# A nanobody against a Streptomyces ATP-binding protein

The target is an ATP-binding protein from Streptomyces.

Target sequence: MTAGEARDTVRHLLDGHYAARGGPSGTEVADALLVTSELVTNANRHGGGLTAFSAHVVHGELMLQITDRSPLSPHVLEAERSTPGGFGWALASRLCRTLYVRPLPDGSGKTIVACLPL

Starting nanobody, numbered sequentially along the chain: QVQLQESGGGLVQAGGSLRLSCAASGRTSSNFWYGWFRQAPGKEREFVATVRARNGVTVYADFVKGRFTLSRDNAKNMVYLQMNSLKPEDTAVYYCGAALVIYSISDPEDYDYWGQGTQVTVSS

Modelled complex:
Amino acid sequence: MTAGEARDTVRHLLDGHYAARGGPSGTEVADALLVTSELVTNANRHGGGLTAFSAHVVHGELMLQITDRSPLSPHVLEAERSTPGGFGWALASRLCRTLYVRPLPDGSGKTIVACLPL
Amino acid sequence: QVQLQESGGGLVQAGGSLRLSCAASGRTSSNFWYGWFRQAPGKEREFVATVRARNGVTVYADFVKGRFTLSRDNAKNMVYLQMNSLKPEDTAVYYCGAALVIYSISDPEDYDYWGQGTQVTVSS
Repeated sequence: MTAGEARDTVRHLLDGHYAARGGPSGTEVADALLVTSELVTNANRHGGGLTAFSAHVVHGELMLQITDRSPLSPHVLEAERSTPGGFGWALASRLCRTLYVRPLPDGSGKTIVACLPL
Repeated sequence: QVQLQESGGGLVQAGGSLRLSCAASGRTSSNFWYGWFRQAPGKEREFVATVRARNGVTVYADFVKGRFTLSRDNAKNMVYLQMNSLKPEDTAVYYCGAALVIYSISDPEDYDYWGQGTQVTVSS
């Protein structure tokens, strides 16, 4: 899944969320799309590839789950990057209400969990 | 329809300081991102730092962390880059970019409006 495809998924979900709510009052949609794009790009360029992506609205927040093939923490990957970019974790830490890493039980990768206000 | 003008560049000795300014005019919005990028001869524009005007959320490139501080004055539509402990490697033309919608904070292609740039030269 590309960053563009992930953004389209999130945009469609949020269009549904706001349909009866009159639209966002601030930058919620723009921030959600930016964070989605940065985290998926990190997974594909620095995390060994995206293996799973999910987006849900839970209790008025967007919950993103991004799984990749690297068990290394995002701040280690950003510090050791050999490819341009890799600001997704730093950005997410500024915009998300909740942000954490869940290692896969078998050590084959990690899931980043990010919750943004809506 | 947004105009950006950088200023504050110049020649400075290694270890010195400069403060760059970016004045925004036209149809601006508090939802804009304002980014600083730099370009040395023969190289691509390199991300330095960016800020969301509304809430002050700021992200820096790793190479400038601890040396540069990005700030804004929304009332004056000004963005400032305070550059301390300057090194010869910081020599470049510095550009201010702006965009309402970005999908990568560090990609100059995502920024829609640009100033003409201001030269920073750091001598050893």

All structures and binding outcomes here are computed predictions, and none has been checked by experiment.

## CDR3 and its surroundings

The first mutant is S106N, in CDR3, where the binder's serine rests against target Phe87. The predicted binding call is a loss. The asparagine keeps Phe87, reaches target Pro84 and hydrogen-bonds to the backbone of Thr83 and Gly85, while its binder neighbours pick up contacts too. These additions do not explain the loss, though fitting a larger residue against this target loop may carry a cost.

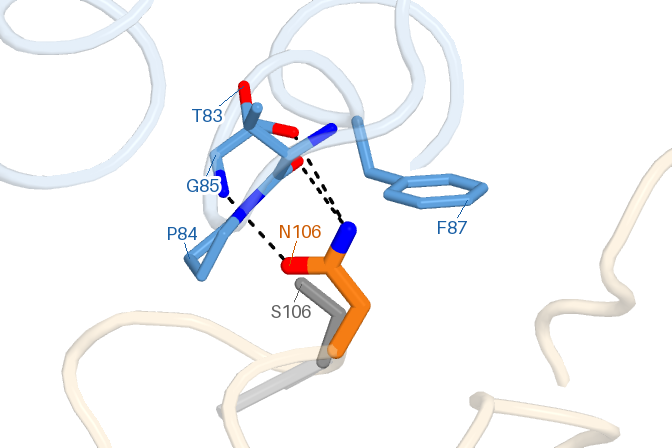
S106N, with the old side chain in gray, the new one in orange, and target Thr83, Pro84, Gly85 and Phe87 in blue. Only one of the repeated predictions is pictured each time, with dashes for its possible hydrogen bonds; the text counts only contacts that most of the models share.

S106D puts a carboxylate at the same spot beside target Phe87. For binding, this change is predicted to be harmful. The aspartate keeps that contact and hydrogen-bonds to the backbone of target Gly85, which may not repay the cost of partly burying a charge.

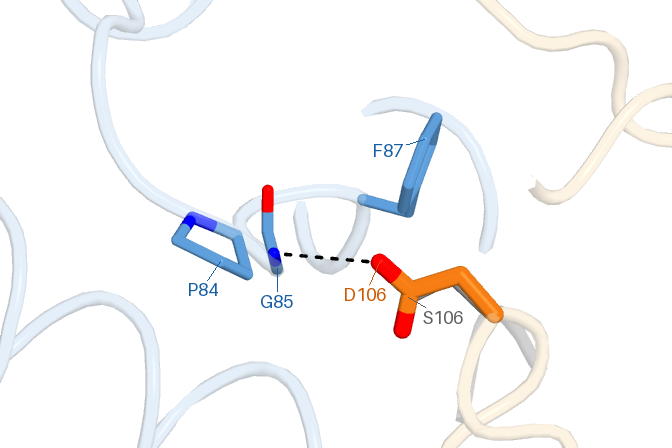
S106D beside target Pro84, Gly85 and Phe87.

Y103A trims a CDR3 tyrosine that lies against target Arg7 and Leu33, hydrogen-bonds to Arg11 and makes a backbone hydrogen bond to Ser37. With it installed, the nanobody is expected to be a far inferior binder. It can no longer be placed reliably on the target, which suggests that this side chain is an anchor.

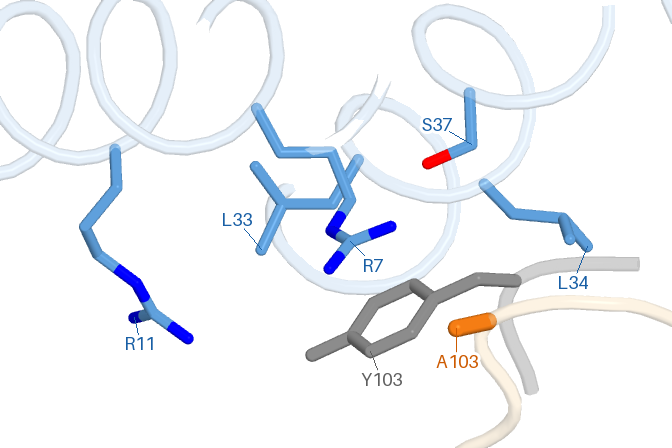
Y103A with target Arg7, Arg11, Leu33, Leu34 and Ser37.

The next mutant combines N31D, R54P and I105W. Binder Asn31 in CDR1 touches target Thr27, which binder Arg54 in CDR2 only grazes. In CDR3, Ile105 sits among target Leu34, Phe87 and Leu91, with a backbone hydrogen bond to Glu38. The computed verdict is strongly destabilizing, and no dependable binding mode emerges. Tryptophan may overfill the isoleucine's niche, but the three changes cannot be separated.

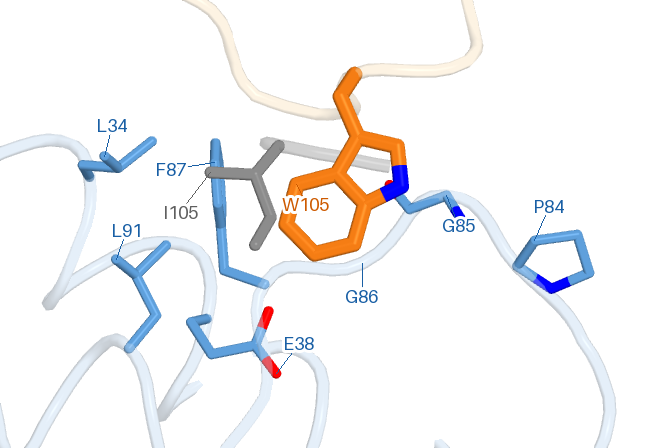
I105W among target residues including Leu34, Glu38, Phe87 and Leu91.

## The CDR1 edge

Still on the starting design, N31I replaces the binder asparagine that touches target Thr27. When it is introduced, predicted binding improves, and this mutant becomes the running best. Ile31 itself makes no lasting contact. Instead, binder Phe32 settles against target Thr27 and Ala30, and binder Trp33 reaches target Leu91, while binder Arg52 stops leaning on Thr27. The benefit looks indirect, perhaps a reseating of CDR1.

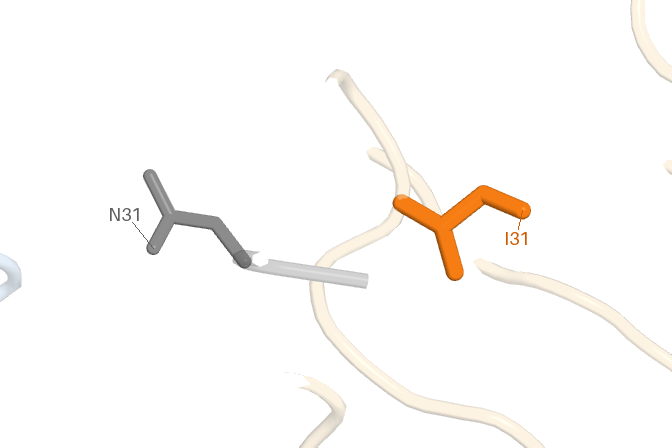
N31I, with the old binder laid onto the new pose and no target residue close enough to draw.

## CDR2 and CDR3 across the target face

Y103S keeps a hydroxyl but removes the binder ring, at a position now engaging target Arg7, Arg11, Leu33 and Ser37. Following this change, the modelled complex is much less stable, with no well-defined arrangement. Serine is presumably too short to supply either the ring's packing or its reach to Arg11.

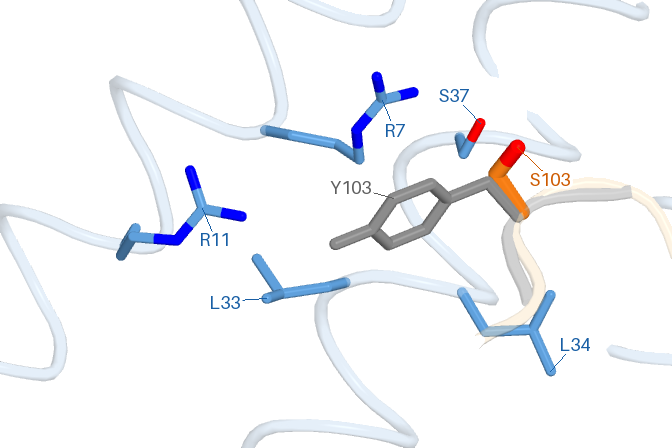
Y103S laid onto the earlier design's pose, with target Arg7, Arg11, Leu33, Leu34 and Ser37.

R52Y exchanges the CDR2 arginine that forms a salt bridge with target Asp31. The prediction is a large loss of binding, and the nanobody's placement becomes uncertain. A neutral ring cannot replace the charge pair, which is the likely trouble.

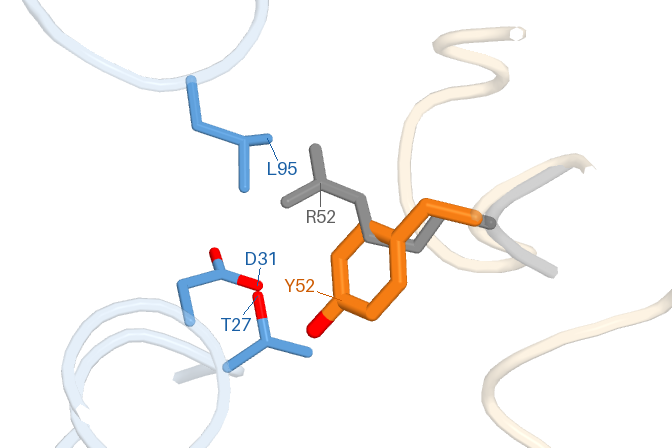
R52Y laid onto the earlier design's pose, with target Thr27, Asp31 and Leu95.

S106I returns to the binder serine, which in the running best touches target Phe87 and hydrogen-bonds to the Gly85 backbone. For binding, the change is computed to be very harmful. There is no trustworthy pose to inspect, but a branched, nonpolar side chain gives up the hydrogen bond and probably crowds the target loop.

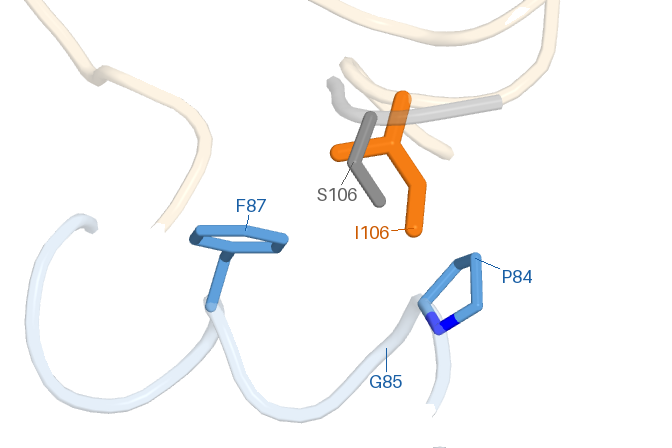
S106I beside target Pro84, Gly85 and Phe87.

V59L, I105T and S106P come together. In CDR2, Val59 touches target Leu91. Binder Ile105 meets target Leu34, Glu38, Phe87 and Leu91, and binder Ser106 meets target Gly85 and Phe87. With all three installed, the nanobody is predicted to be a much poorer binder and finds no convincing position. Threonine offers less hydrophobic surface and proline could distort CDR3, though no single change can be blamed.

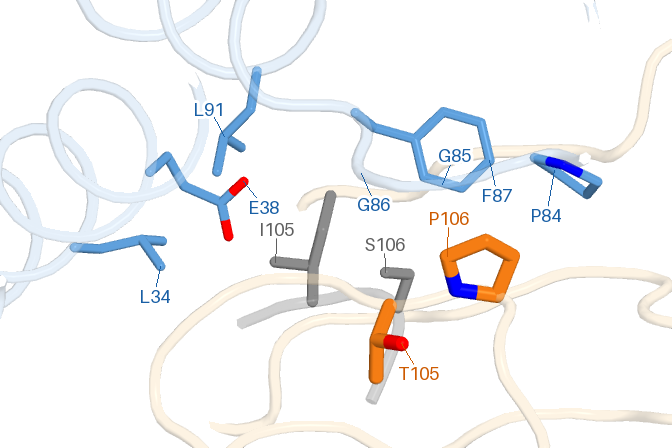
S106P and I105T with target residues including Leu34, Glu38, Gly85, Phe87 and Leu91.

## Around target Asp31

F32Y adds a hydroxyl to the CDR1 ring lying on target Thr27 and Ala30. The modelled verdict is stabilizing for binding, and the change joins N31I in the running best. Tyr32 keeps the old packing, extends to target Leu34, and hydrogen-bonds to Asp31 and to the backbone of Ala30 and Asp31. Elsewhere, binder Asp62 loses its salt bridge to target Arg81, and binder Ser106 its bond to target Gly85. The new polar network apparently outweighs those losses.

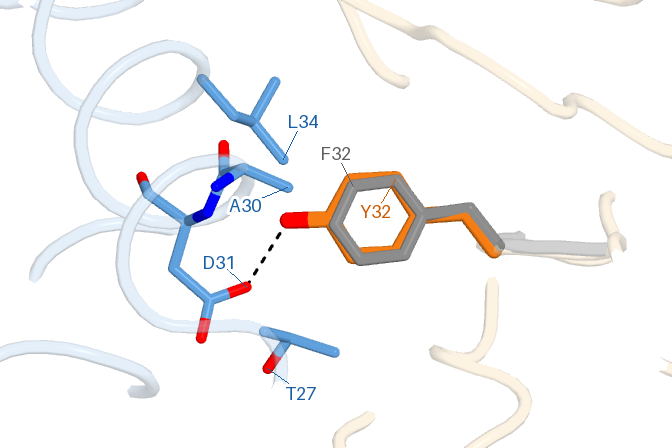
F32Y against target Thr27, Ala30, Asp31 and Leu34.

Next come W33F, R52K and V59L. The binder's tryptophan touches target Leu34 and Leu91, its arginine pairs with target Asp31, and its valine touches target Leu91. When these changes enter the running best, predicted binding improves, and all three are carried forward.

Binder Lys52 keeps the salt bridge and adds packing and a hydrogen bond with target Thr27. Binder Leu59 spans target Ala90 and Leu91, while binder Phe33 retains only target Leu34. Binder Ala61 and Ile105 let go of target Phe87 and Leu91, respectively. These conservative swaps may refine the fit, but the credit belongs to the set.

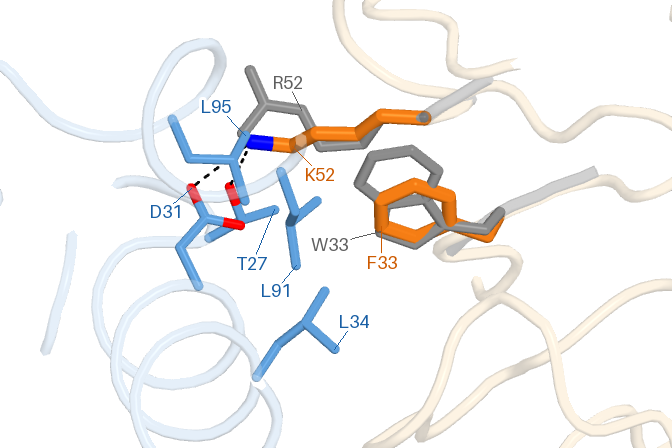
R52K and W33F with target Thr27, Asp31, Leu34, Leu91 and Leu95.

Y32Q puts a flexible amide in place of the binder tyrosine that engages target Thr27, Ala30, Asp31 and Leu34. Following the change, the complex is predicted to be less stable. Glutamine merely brushes Ala30, although binder Arg54 now rests on target Thr27. Polarity alone seems insufficient without a ring to pack and to position the hydrogen-bonding group.

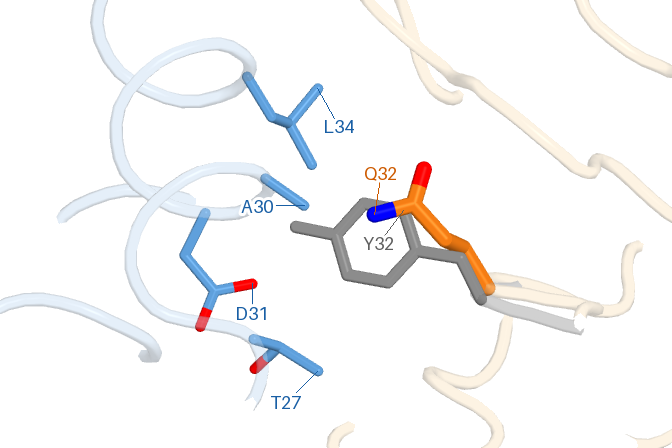
Y32Q with target Thr27, Ala30, Asp31 and Leu34.

## Contacts along the target helices

Y103T puts a short, branched residue where the binder tyrosine meets target Arg7, Arg11, Leu33 and Ser37. The computed binding call is a loss. Threonine keeps the Arg7 contact and the backbone bond to Ser37 but gives up the rest, probably for lack of reach.

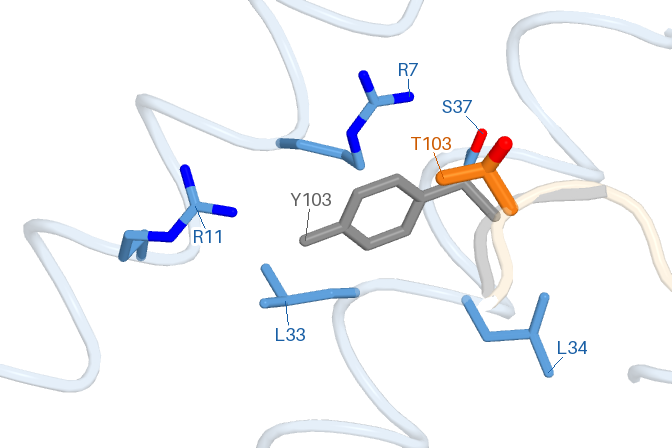
Y103T with target Arg7, Arg11, Leu33, Leu34 and Ser37.

Another mutant combines two reversions, K52R and L59V, with Y103F. Beforehand, binder Lys52 holds target Thr27 and Asp31, binder Leu59 covers target Ala90 and Leu91, and the tyrosine's contacts include its hydrogen bond to target Arg11. For binding, the combination is predicted to be harmful. Phenylalanine preserves the ring's packing but not that bond, arginine keeps only the Asp31 salt bridge, and valine trades Ala90 for target Phe87. The missing hydroxyl may matter, but so may either reversion.

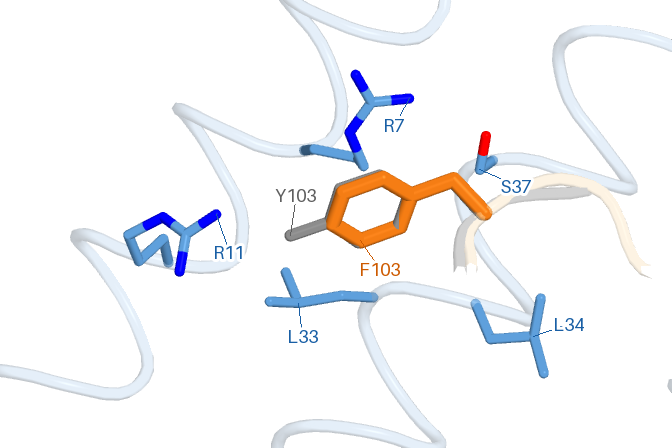
Y103F with target Arg7, Arg11, Leu33, Leu34 and Ser37.

L59P replaces the CDR2 leucine lying over target Ala90 and Leu91. With proline there, the nanobody is expected to be an inferior binder. Pro59 touches target Arg94 instead, binder Val57 loses its own contact with that arginine, and binder Phe63 meets target Phe87. Proline likely disturbs the local backbone as well as uncovering the hydrophobic patch.

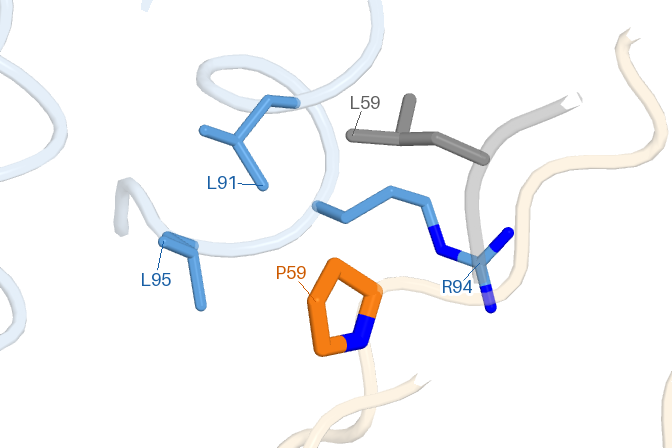
L59P, with the old binder laid onto the new pose, near target Leu91, Arg94 and Leu95.

K52N substitutes an amide for the binder lysine that engages target Thr27 and Asp31. The predicted verdict is strongly destabilizing. Asparagine scarcely reaches Asp31, and a new contact between binder Arg54 and target Thr27 does not compensate. Together with R52Y, this points to a need for a positive charge on a long side chain.

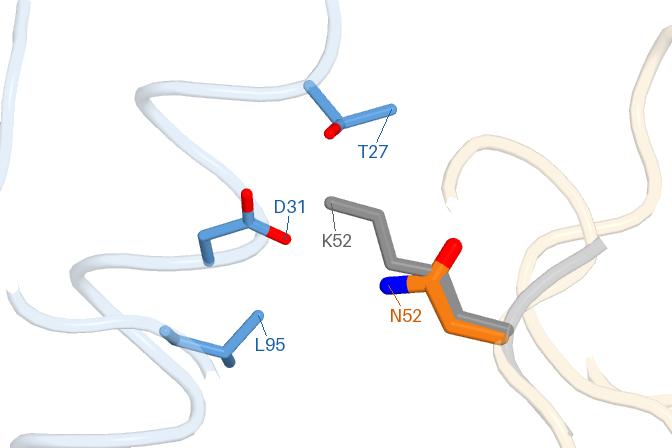
K52N with target Thr27, Asp31 and Leu95.

Y32N tries asparagine where the binder tyrosine contacts target Thr27, Ala30, Asp31 and Leu34. When it is introduced into the running best, modelled binding weakens. Asn32 only skims Ala30, and binder Lys52 loses its packing against target Thr27, although binder Asp62 regains its salt bridge to target Arg81. As with glutamine, an amide appears unable to stand in for the phenol ring.

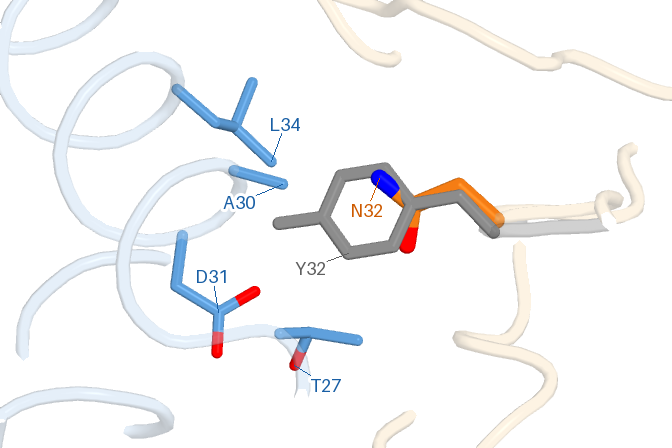
Y32N with target Thr27, Ala30, Asp31 and Leu34.

## The whole interface

The best design carries N31I, F32Y, W33F, R52K and V59L. It is predicted to bind far better than the starting nanobody, with a confidently modelled interface.

Final sequence: QVQLQESGGGLVQAGGSLRLSCAASGRTSSIYFYGWFRQAPGKEREFVATVKARNGVTLYADFVKGRFTLSRDNAKNMVYLQMNSLKPEDTAVYYCGAALVIYSISDPEDYDYWGQGTQVTVSS

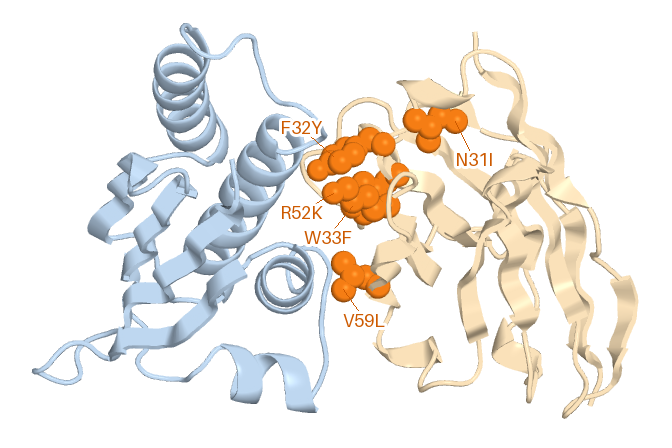
The final complex, with the target in pale blue, the binder in pale orange, and side chains that differ from the start as orange spheres.

The predictions favor a binder that meets target Asp31 with both a tyrosine at position 32 and a long cationic residue at 52, which is lysine in the best combination. They also favor tyrosine at binder position 103, lying across target Arg7, Leu33 and Ser37 and hydrogen-bonding to Arg11. At binder position 31, isoleucine is preferred to asparagine, apparently for an indirect effect.

The target's hydrophobic surface at Leu34, Phe87, Ala90 and Leu91 is covered in the best model by binder Phe33, Phe47, Leu59, Ile102 and Ile105, while binder Val57 and Thr58 hold target Arg94. Nonpolar side chains appear to suit that surface, though most of these positions are never varied alone.

The predictions argue against neutral residues at binder position 52, small residues at 103, amides at 32 and proline at 59. At 106 they prefer the small, polar serine to every replacement tried, even one that makes more contacts.